Engineer: What surface does this 76-residue minibinder cover on its target, an SRPBCC domain-containing protein from Balneolaceae?

Target: MSRPNDHAIEVSKVINADKPAIFKALIDNNIMEKWFYAGPDGWSASVDADVKTGGSFKIDMIGDEETYTHTGEYKEVIENEKIVFTWNSQAVEDTLVTITLNSVDGGTEVKLVHDFMPNEQMQTNHTNGWTAILERLAAAA

Starting binder: GEESGEEEAEEELEAFRFYSFLINQVSRALRRVRRYREENGDSEEAERMERILERILRRLRRIFRRYERRMWQGDD

A model of the two together, with the target as the first chain:
Amino acid sequence: MSRPNDHAIEVSKVINADKPAIFKALIDNNIMEKWFYAGPDGWSASVDADVKTGGSFKIDMIGDEETYTHTGEYKEVIENEKIVFTWNSQAVEDTLVTITLNSVDGGTEVKLVHDFMPNEQMQTNHTNGWTAILERLAAAA
Amino acid sequence: GEESGEEEAEEELEAFRFYSFLINQVSRALRRVRRYREENGDSEEAERMERILERILRRLRRIFRRYERRMWQGDD
């Protein structure tokens, strides 16, 4: 069952950088390892991503004593504009993340929509997770 | 019920940020003490301070793990 519930969350942040700089941070494995986690500064992620339409990824958010593994497939990659990928983990399956970049006053709006969430608890948990991650992206860009 | 769901979510994110900040501060302090000992040799006071900071850090990380797990796996 690919779409049991029509639940989506949206998280956004305006980052003081241009679209090419932010896009590079979204696709470069080494840069992603600096921001693709929610934990304290100096913790890490392990990123193995082939960022192109049809490419796959494995992102390990390395926590204190546990590693939180996420996998998926890139459905659409448009340079400097948009990245769409599936998002699978222990908590959710067959969910979809869409990141869009829009020029605005103060820089670039990074908007993340995470669709097909299974319930309200997962919506809340991932809203908090993505909020923390976008704060790291802003610091890394 | 549901009347406090948004407030609870915001409180969890604030706690997560707070414990992340504390872990960063204690980790920085611990590195400074370790560097002091490496550069200046051991003293009973420096050794005790390192043990205290290590104990505090372990406790903070244990609390933090509950928030971290909830964020990506749900309730433990």
């Amino acid at each position: 069952m690919s779409r049991p519930n029509d639940h989506a969350i949206e998280v956004s942040k305006v980052i003081n950088a241009d679209k090419p700089a932010i896009f590079k941070a979204l696709i470069d494995n080494n840069i992603m390892e600096k921001w693709f986690y929610a934990g304290p500064d100096g913790w890490s992620a392990s990123v193995d991503a082939d960022v192109k339409t049809g490419g796959s990824f494995k992102i390990d958010m390395i926590g204190d004593e546990e590693t939180y593994t996420h996998t998926g497939e890139y459905k659409e990659v448009i340079e400097n504009e948009k990245i769409v990928f599936t998002w699978n983990s222990q908590a959710v399956e067959d969910t979809l993340v869409t990141i869009t970049l829009n020029s605005v006053d103060g820089g670039t709006e990074v908007k993340l929509v995470h669709d097909f969430m299974p319930n309200e608890q997962m919506q809340t948990n991932h809203t908090n997770g993505w909020t923390a991650i976008l704060e790291r992206l802003a610091a890394a860009a | 019920g549901e009347e406090s769901g948004e407030e609870e979510a915001e409180e969890e994110l604030e706690a997560f940020r707070f414990y992340s900040f504390l872990i960063n501060q204690v980790s920085r302090a611990l590195r400074r003490v370790r560097r002091y000992r490496e550069e200046n040799g051991d003293s009973e006071e420096a050794e005790r301070m390192e043990r205290i900071l290590e104990r505090i850090l372990r406790r903070l990380r244990r609390i933090f793990r509950r928030y971290e797990r909830r964020m990506w796996q749900g309730d433990d």

Analyst: It covers several loops and a helix. On the binder's first helix, F16, I23 and N24 meet the target's A38 to D41 loop, while A9, L13 and R17 meet the target helix. The second helix sets F64 against target G39, P40 and W43, arginines against acidic D64, E65 and E66, and W72 among M61, Y68, H70, H126 and I133. All structures and binding outcomes here are computed rather than measured.

Engineer: How would you classify I to M at position 23 with E to Y at position 68?

Analyst: Neutral for predicted affinity, so the start remains the working design. Methionine rests on target P40 as isoleucine does. The tyrosine keeps glutamate's contact with target Y68 and adds W43 and M61, but binder R65 loses its salt bridge to D64. Gains and losses may cancel.

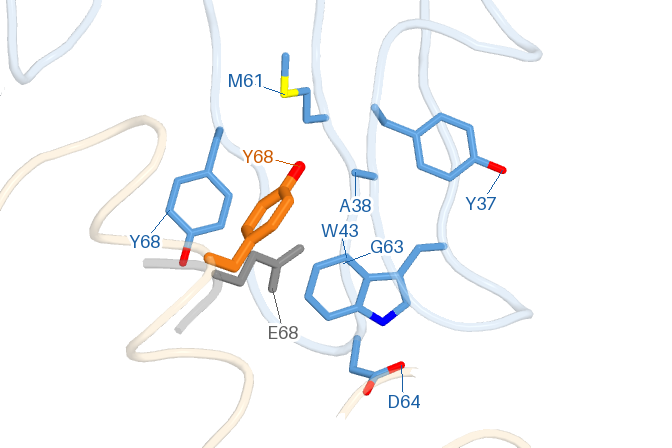
E to Y at position 68 near target W43, M61 and Y68, with the old side chain gray, the new orange and target residues blue. Here and below, any dashes link polar atoms that lie close in one sampled model; the text goes by what most predictions agree on, which may be fewer bonds.

Engineer: Would G to I at position 5 with E to A at position 10 beat the working design?

Analyst: Yes, it is predicted to, and both substitutions carry forward. Neither original residue holds a steady contact. I5 grazes target E120 and T124, while A10 stays unengaged. Such light contact explains little, though both replacements may favor the binder's helix.

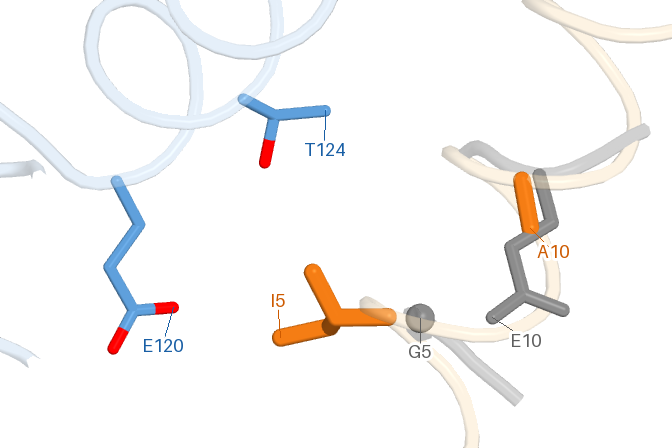
G to I at position 5 and E to A at position 10, with target E120 and T124.

Engineer: Does N to Y at position 24 with R to H at position 69 leave affinity intact?

Analyst: No, predicted affinity drops sharply, and no reliable bound arrangement emerges. N24 hydrogen-bonds to the target's D41 backbone, and R69 pairs with target E66. Bulky tyrosine and mostly uncharged histidine probably cannot reproduce those interactions.

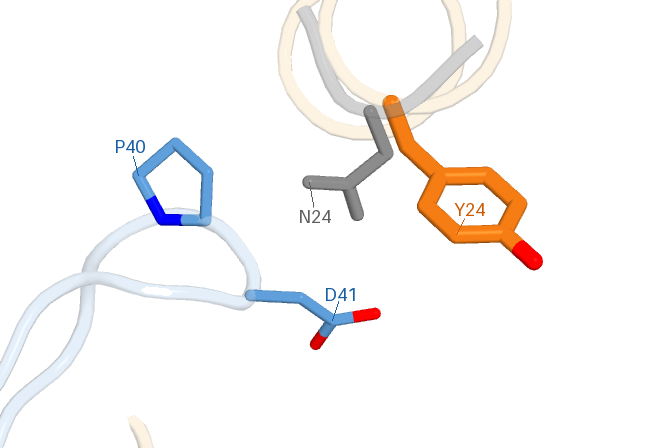
N to Y at position 24, overlaid on the earlier pose beside target P40 and D41.

Engineer: What is the effect of F to T at position 64 with R to F at position 70?

Analyst: Strongly detrimental in the prediction, with the binder's placement uncertain. Threonine is probably too small to cover target G39 and P40 as F64 does. R70 makes a backbone hydrogen bond with target N125, and its replacement may also contribute.

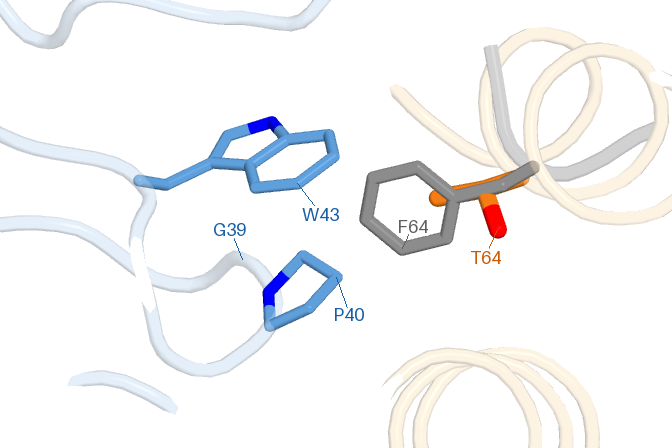
F to T at position 64, overlaid on the earlier pose beside target G39, P40 and W43.

Engineer: How do you classify E to D at position 2 with L to T at position 13?

Analyst: Affinity-reducing, as modelled. Position 2 has no steady contact either way. L13 lies against target N128 and T131; threonine instead hydrogen-bonds to N128, and binder A9 loses its backbone bond to that residue. The new bond seems a poor trade.

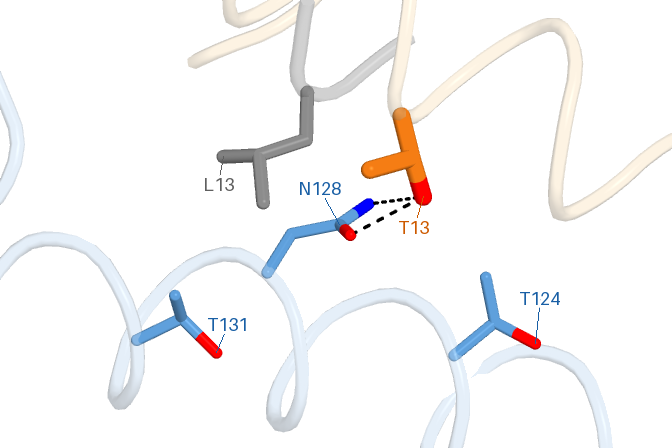
L to T at position 13 near target T124, N128 and T131.

Engineer: If built, would R to K at position 17 with R to F at position 61 bind better?

Analyst: Probably not; it is predicted to fall far short, with no trustworthy pose. R17 and R61 form salt bridges with target E135 and D64, respectively. Lysine keeps the charge with less reach, while phenylalanine removes it, so either could matter.

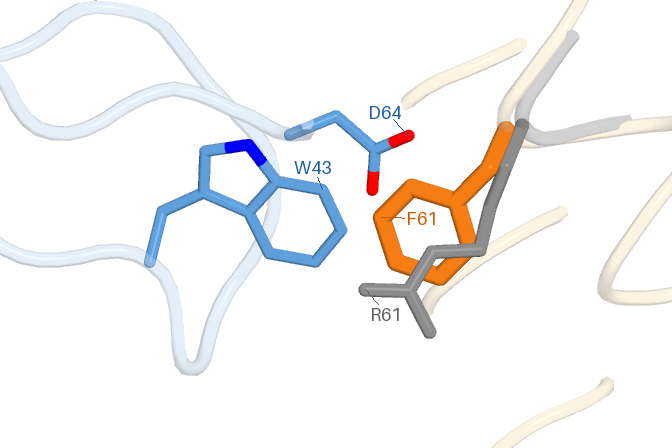
R to F at position 61, overlaid on the earlier pose beside target W43 and D64.

Engineer: Is affinity preserved with R to H at position 65 and R to E at position 70?

Analyst: No, computed affinity falls steeply, and the new contacts are uncertain. R65 pairs with target D64 and E65, while R70 has its backbone bond with N125. Removing both positive charges and adding a negative one plausibly suits this acidic surface poorly.

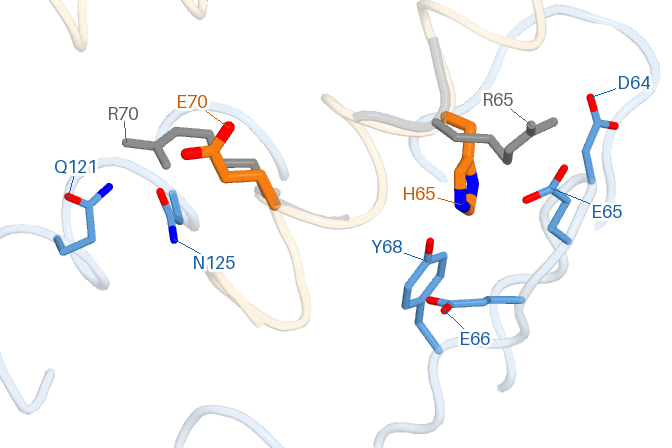
R to H at position 65 and R to E at position 70, with target D64, E65, E66 and N125.

Engineer: Is N to D at position 24 with Q to F at position 73 enhancing, neutral or detrimental?

Analyst: Heavily detrimental to predicted binding, without a dependable pose. Aspartate would put negative charge beside target D41, N24's partner. Phenylalanine cannot reproduce Q73's side-chain hydrogen bonding with target Q90. Their effects cannot be separated.

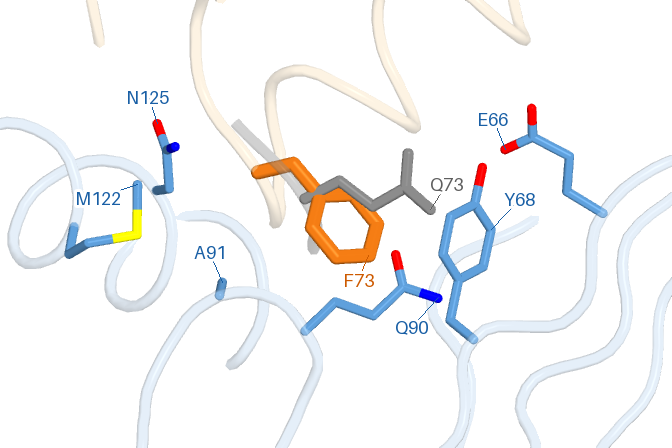
Q to F at position 73 near target Y68 and Q90.

Engineer: How would you class R to Y at position 17 with R to M at position 69?

Analyst: Strongly affinity-reducing in the prediction, which leaves the placement unresolved. Neutral side chains cannot keep the arginines' salt bridges to target E135 and E66, again suggesting that charge pairing matters.

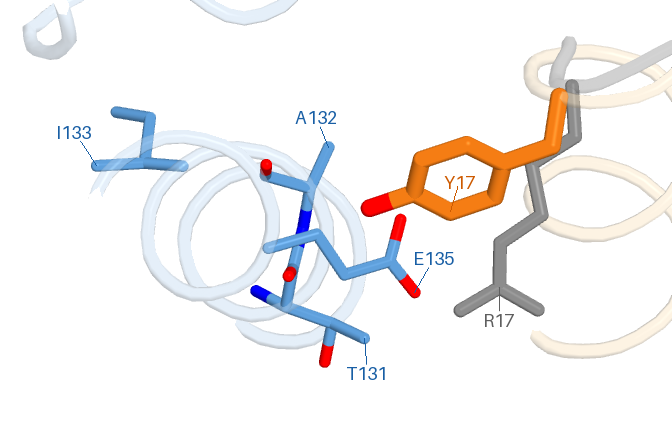
R to Y at position 17, overlaid on the earlier pose near target A132 and E135.

Engineer: Would E to K at position 6 with N to E at position 40 outdo the working design?

Analyst: Probably not; they are predicted to be about even, and neither substitution is kept. Neither position steadily touches the target before or after.

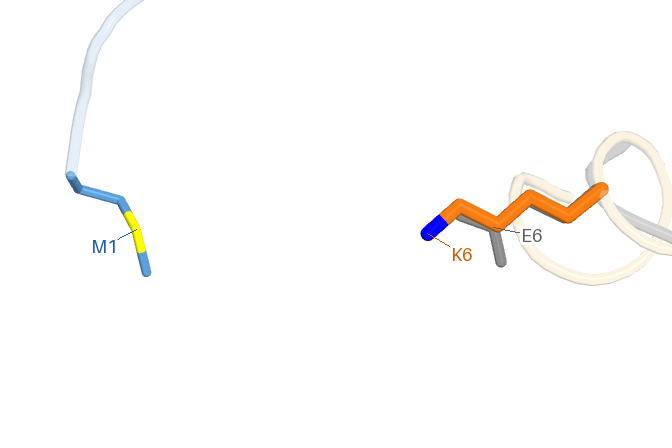
E to K at position 6, with target M1.

Engineer: Does Q to A at position 25 with R to L at position 37 preserve affinity?

Analyst: No, predicted affinity drops greatly, and the binder cannot be placed reliably. Neither original residue has a steady target partner, so the contacts do not explain this.

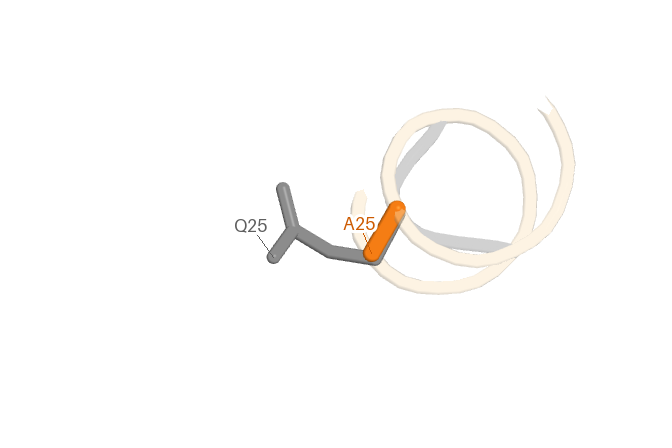
Q to A at position 25, overlaid on the earlier pose, with no target residue close enough to draw.

Engineer: What effect does E to Q at position 2 with L to I at position 13 have?

Analyst: Detrimental, as computed. Position 2 stays unengaged. Isoleucine keeps target N128 but trades T131 for T124, and binder A9 again loses its backbone bond to N128. Both isoleucine and threonine branch near the backbone, which may fit here less well than leucine.

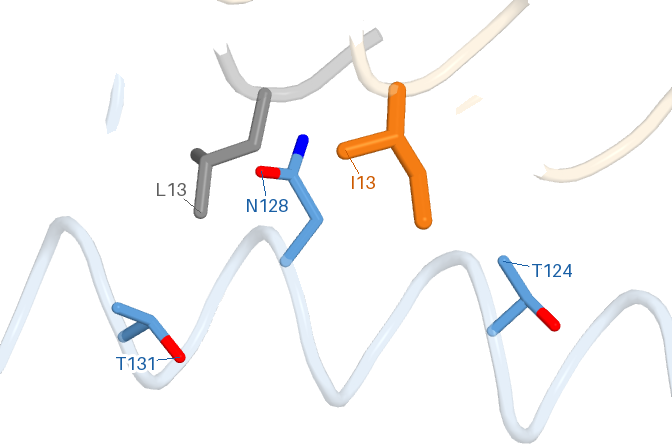
L to I at position 13 near target T124, N128 and T131.

Engineer: How do you classify E to V at position 68 with D to P at position 75?

Analyst: Affinity-enhancing in the prediction, and both join the working design. Valine gives up glutamate's hydrogen bond to the target's D64 backbone and nestles against W43 and Y68. P75 brushes target M122 and N125, where aspartate has no steady contact. Binder W72 gains target W87 and W130 but loses Y68. Shedding negative charge may help, yet tyrosine at 68 makes similar contacts without a net gain, so valine's size or the proline may matter.

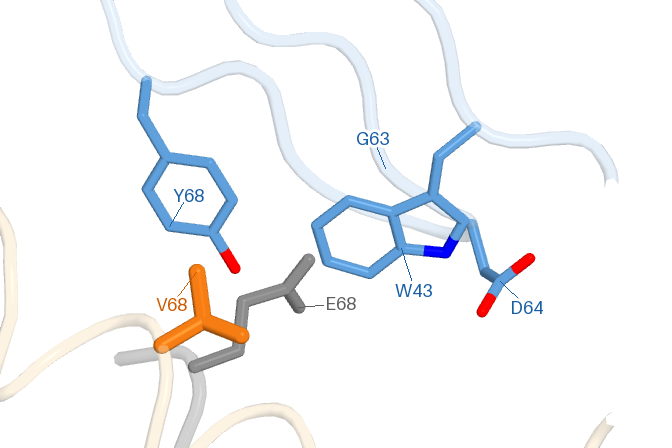
E to V at position 68 near target W43, D64 and Y68.

Engineer: Would R to L at position 70 with G to A at position 74 beat that design?

Analyst: Most likely, by the prediction, and both carry forward. Leucine keeps the backbone bond with target N125, so that bond needs no arginine. G74 only skims target A91, M122 and N125, whereas A74 makes a backbone hydrogen bond with Q90. Binder Q73 loses its own bond to Q90, and W72 regains target Y68. The binder's tail may sit better, though neither substitution is isolated.

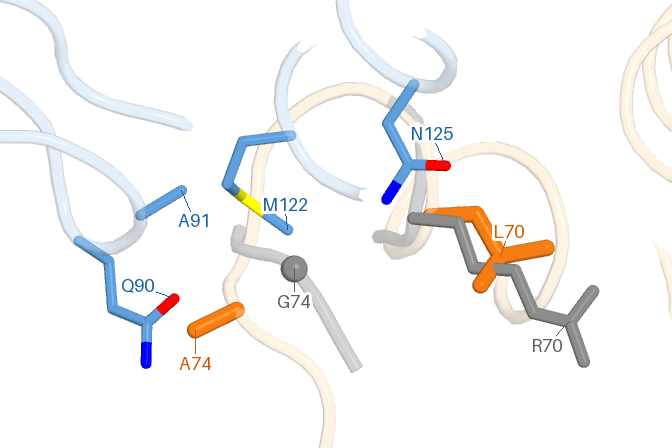
R to L at position 70 and G to A at position 74, with target Q90 and N125.

Engineer: Does F to Y at position 16 with F to H at position 64 leave affinity intact?

Analyst: No, modelled affinity plunges, and no convincing pose remains. F16 lies on target A38 and A132, and F64 on G39, P40 and W43. Both substitutions add polarity at largely nonpolar contacts, so this pair alone cannot single out either.

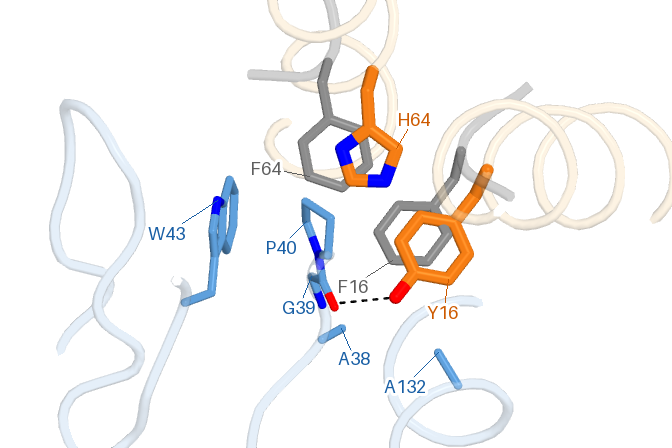
F to Y at position 16 and F to H at position 64, with target A38, P40, W43 and A132.

Engineer: What is the effect of E to A at position 14 with F to H at position 64?

Analyst: Severely detrimental, as predicted. Position 14 has no steady contact either way. Histidine keeps target P40 and W43 but loses G39. Along the first helix, binder E12 gains a bond to target N128 while A9 and L13 lose hold of it. Histidine, shared with the previous design, is the likelier cause.

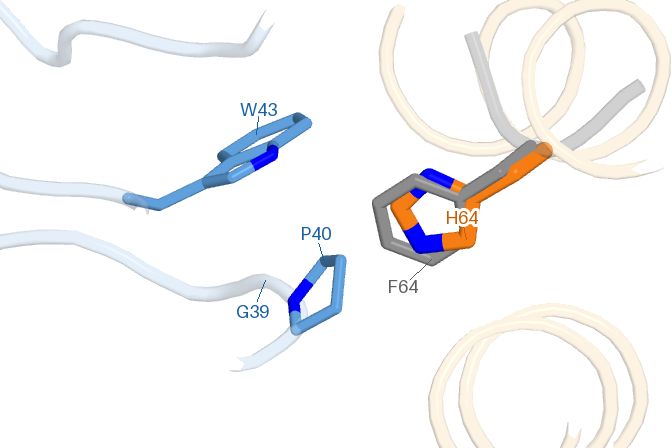
F to H at position 64 near target G39, P40 and W43.

Engineer: How would you classify F to Y at position 16 with Q to A at position 25?

Analyst: Neutral for predicted affinity, so neither is kept. Tyrosine retains target A38 and A132 and adds a hydrogen bond to the G39 backbone, while binder R65 takes over the D64 salt bridge from R61. Position 25 stays unengaged. This tolerance points to histidine at 64 and, more tentatively, leucine at 37 in the earlier losses.

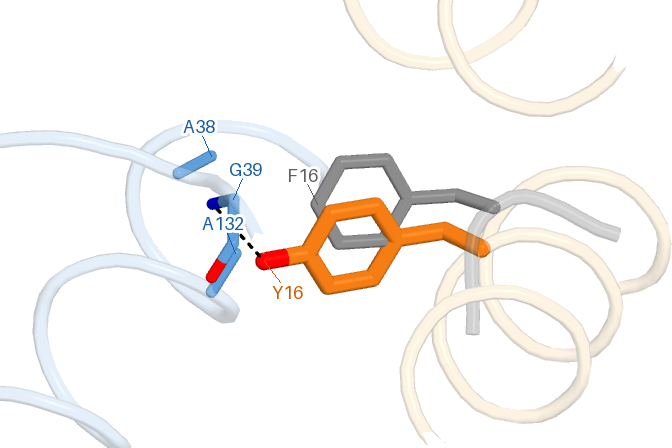
F to Y at position 16 near target A38, G39 and A132.

Engineer: Which design is best overall?

Analyst: The one carrying I5, A10, V68, L70, A74 and P75. It is predicted to bind far better than the start, with a confidently modelled interface.

Final binder: GEESIEEEAAEELEAFRFYSFLINQVSRALRRVRRYREENGDSEEAERMERILERILRRLRRIFRRYVRLMWQAPD

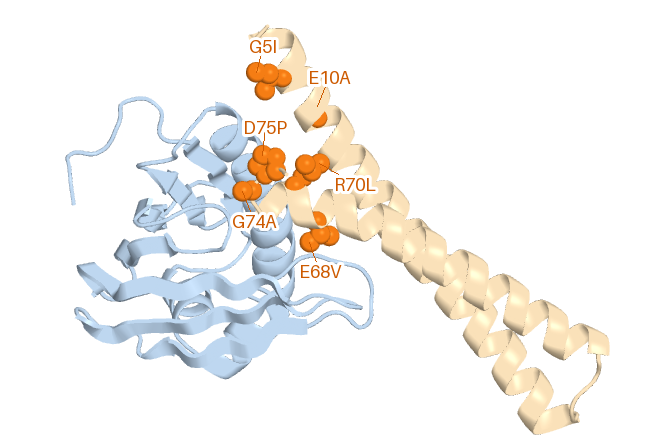
The final complex, with the target pale blue, the binder pale orange and side chains that differ from the start as orange spheres.

Engineer: What does this target want from a binder?

Analyst: The predictions favor a nonpolar center: F64 over target G39, P40 and W43, compact V68 against W43 and Y68, and L13 against N128. Position 16 accepts phenylalanine or tyrosine. Binder W72 packs extensively, though no substitution tests it.

Around that center, the favored designs keep arginines at 17, 61, 65 and 69 facing target E135, D64, E65 and E66, plus N24 bonded to the D41 backbone and backbone bonds with N128, N125 and Q90. Since substitutions come in pairs, individual roles are inferred. The predictions argue against small or polar residues at 64, threonine or isoleucine at 13, and replacing N24 or the salt-bridging arginines. Binder R37 may be worth keeping too, despite having no steady target contact.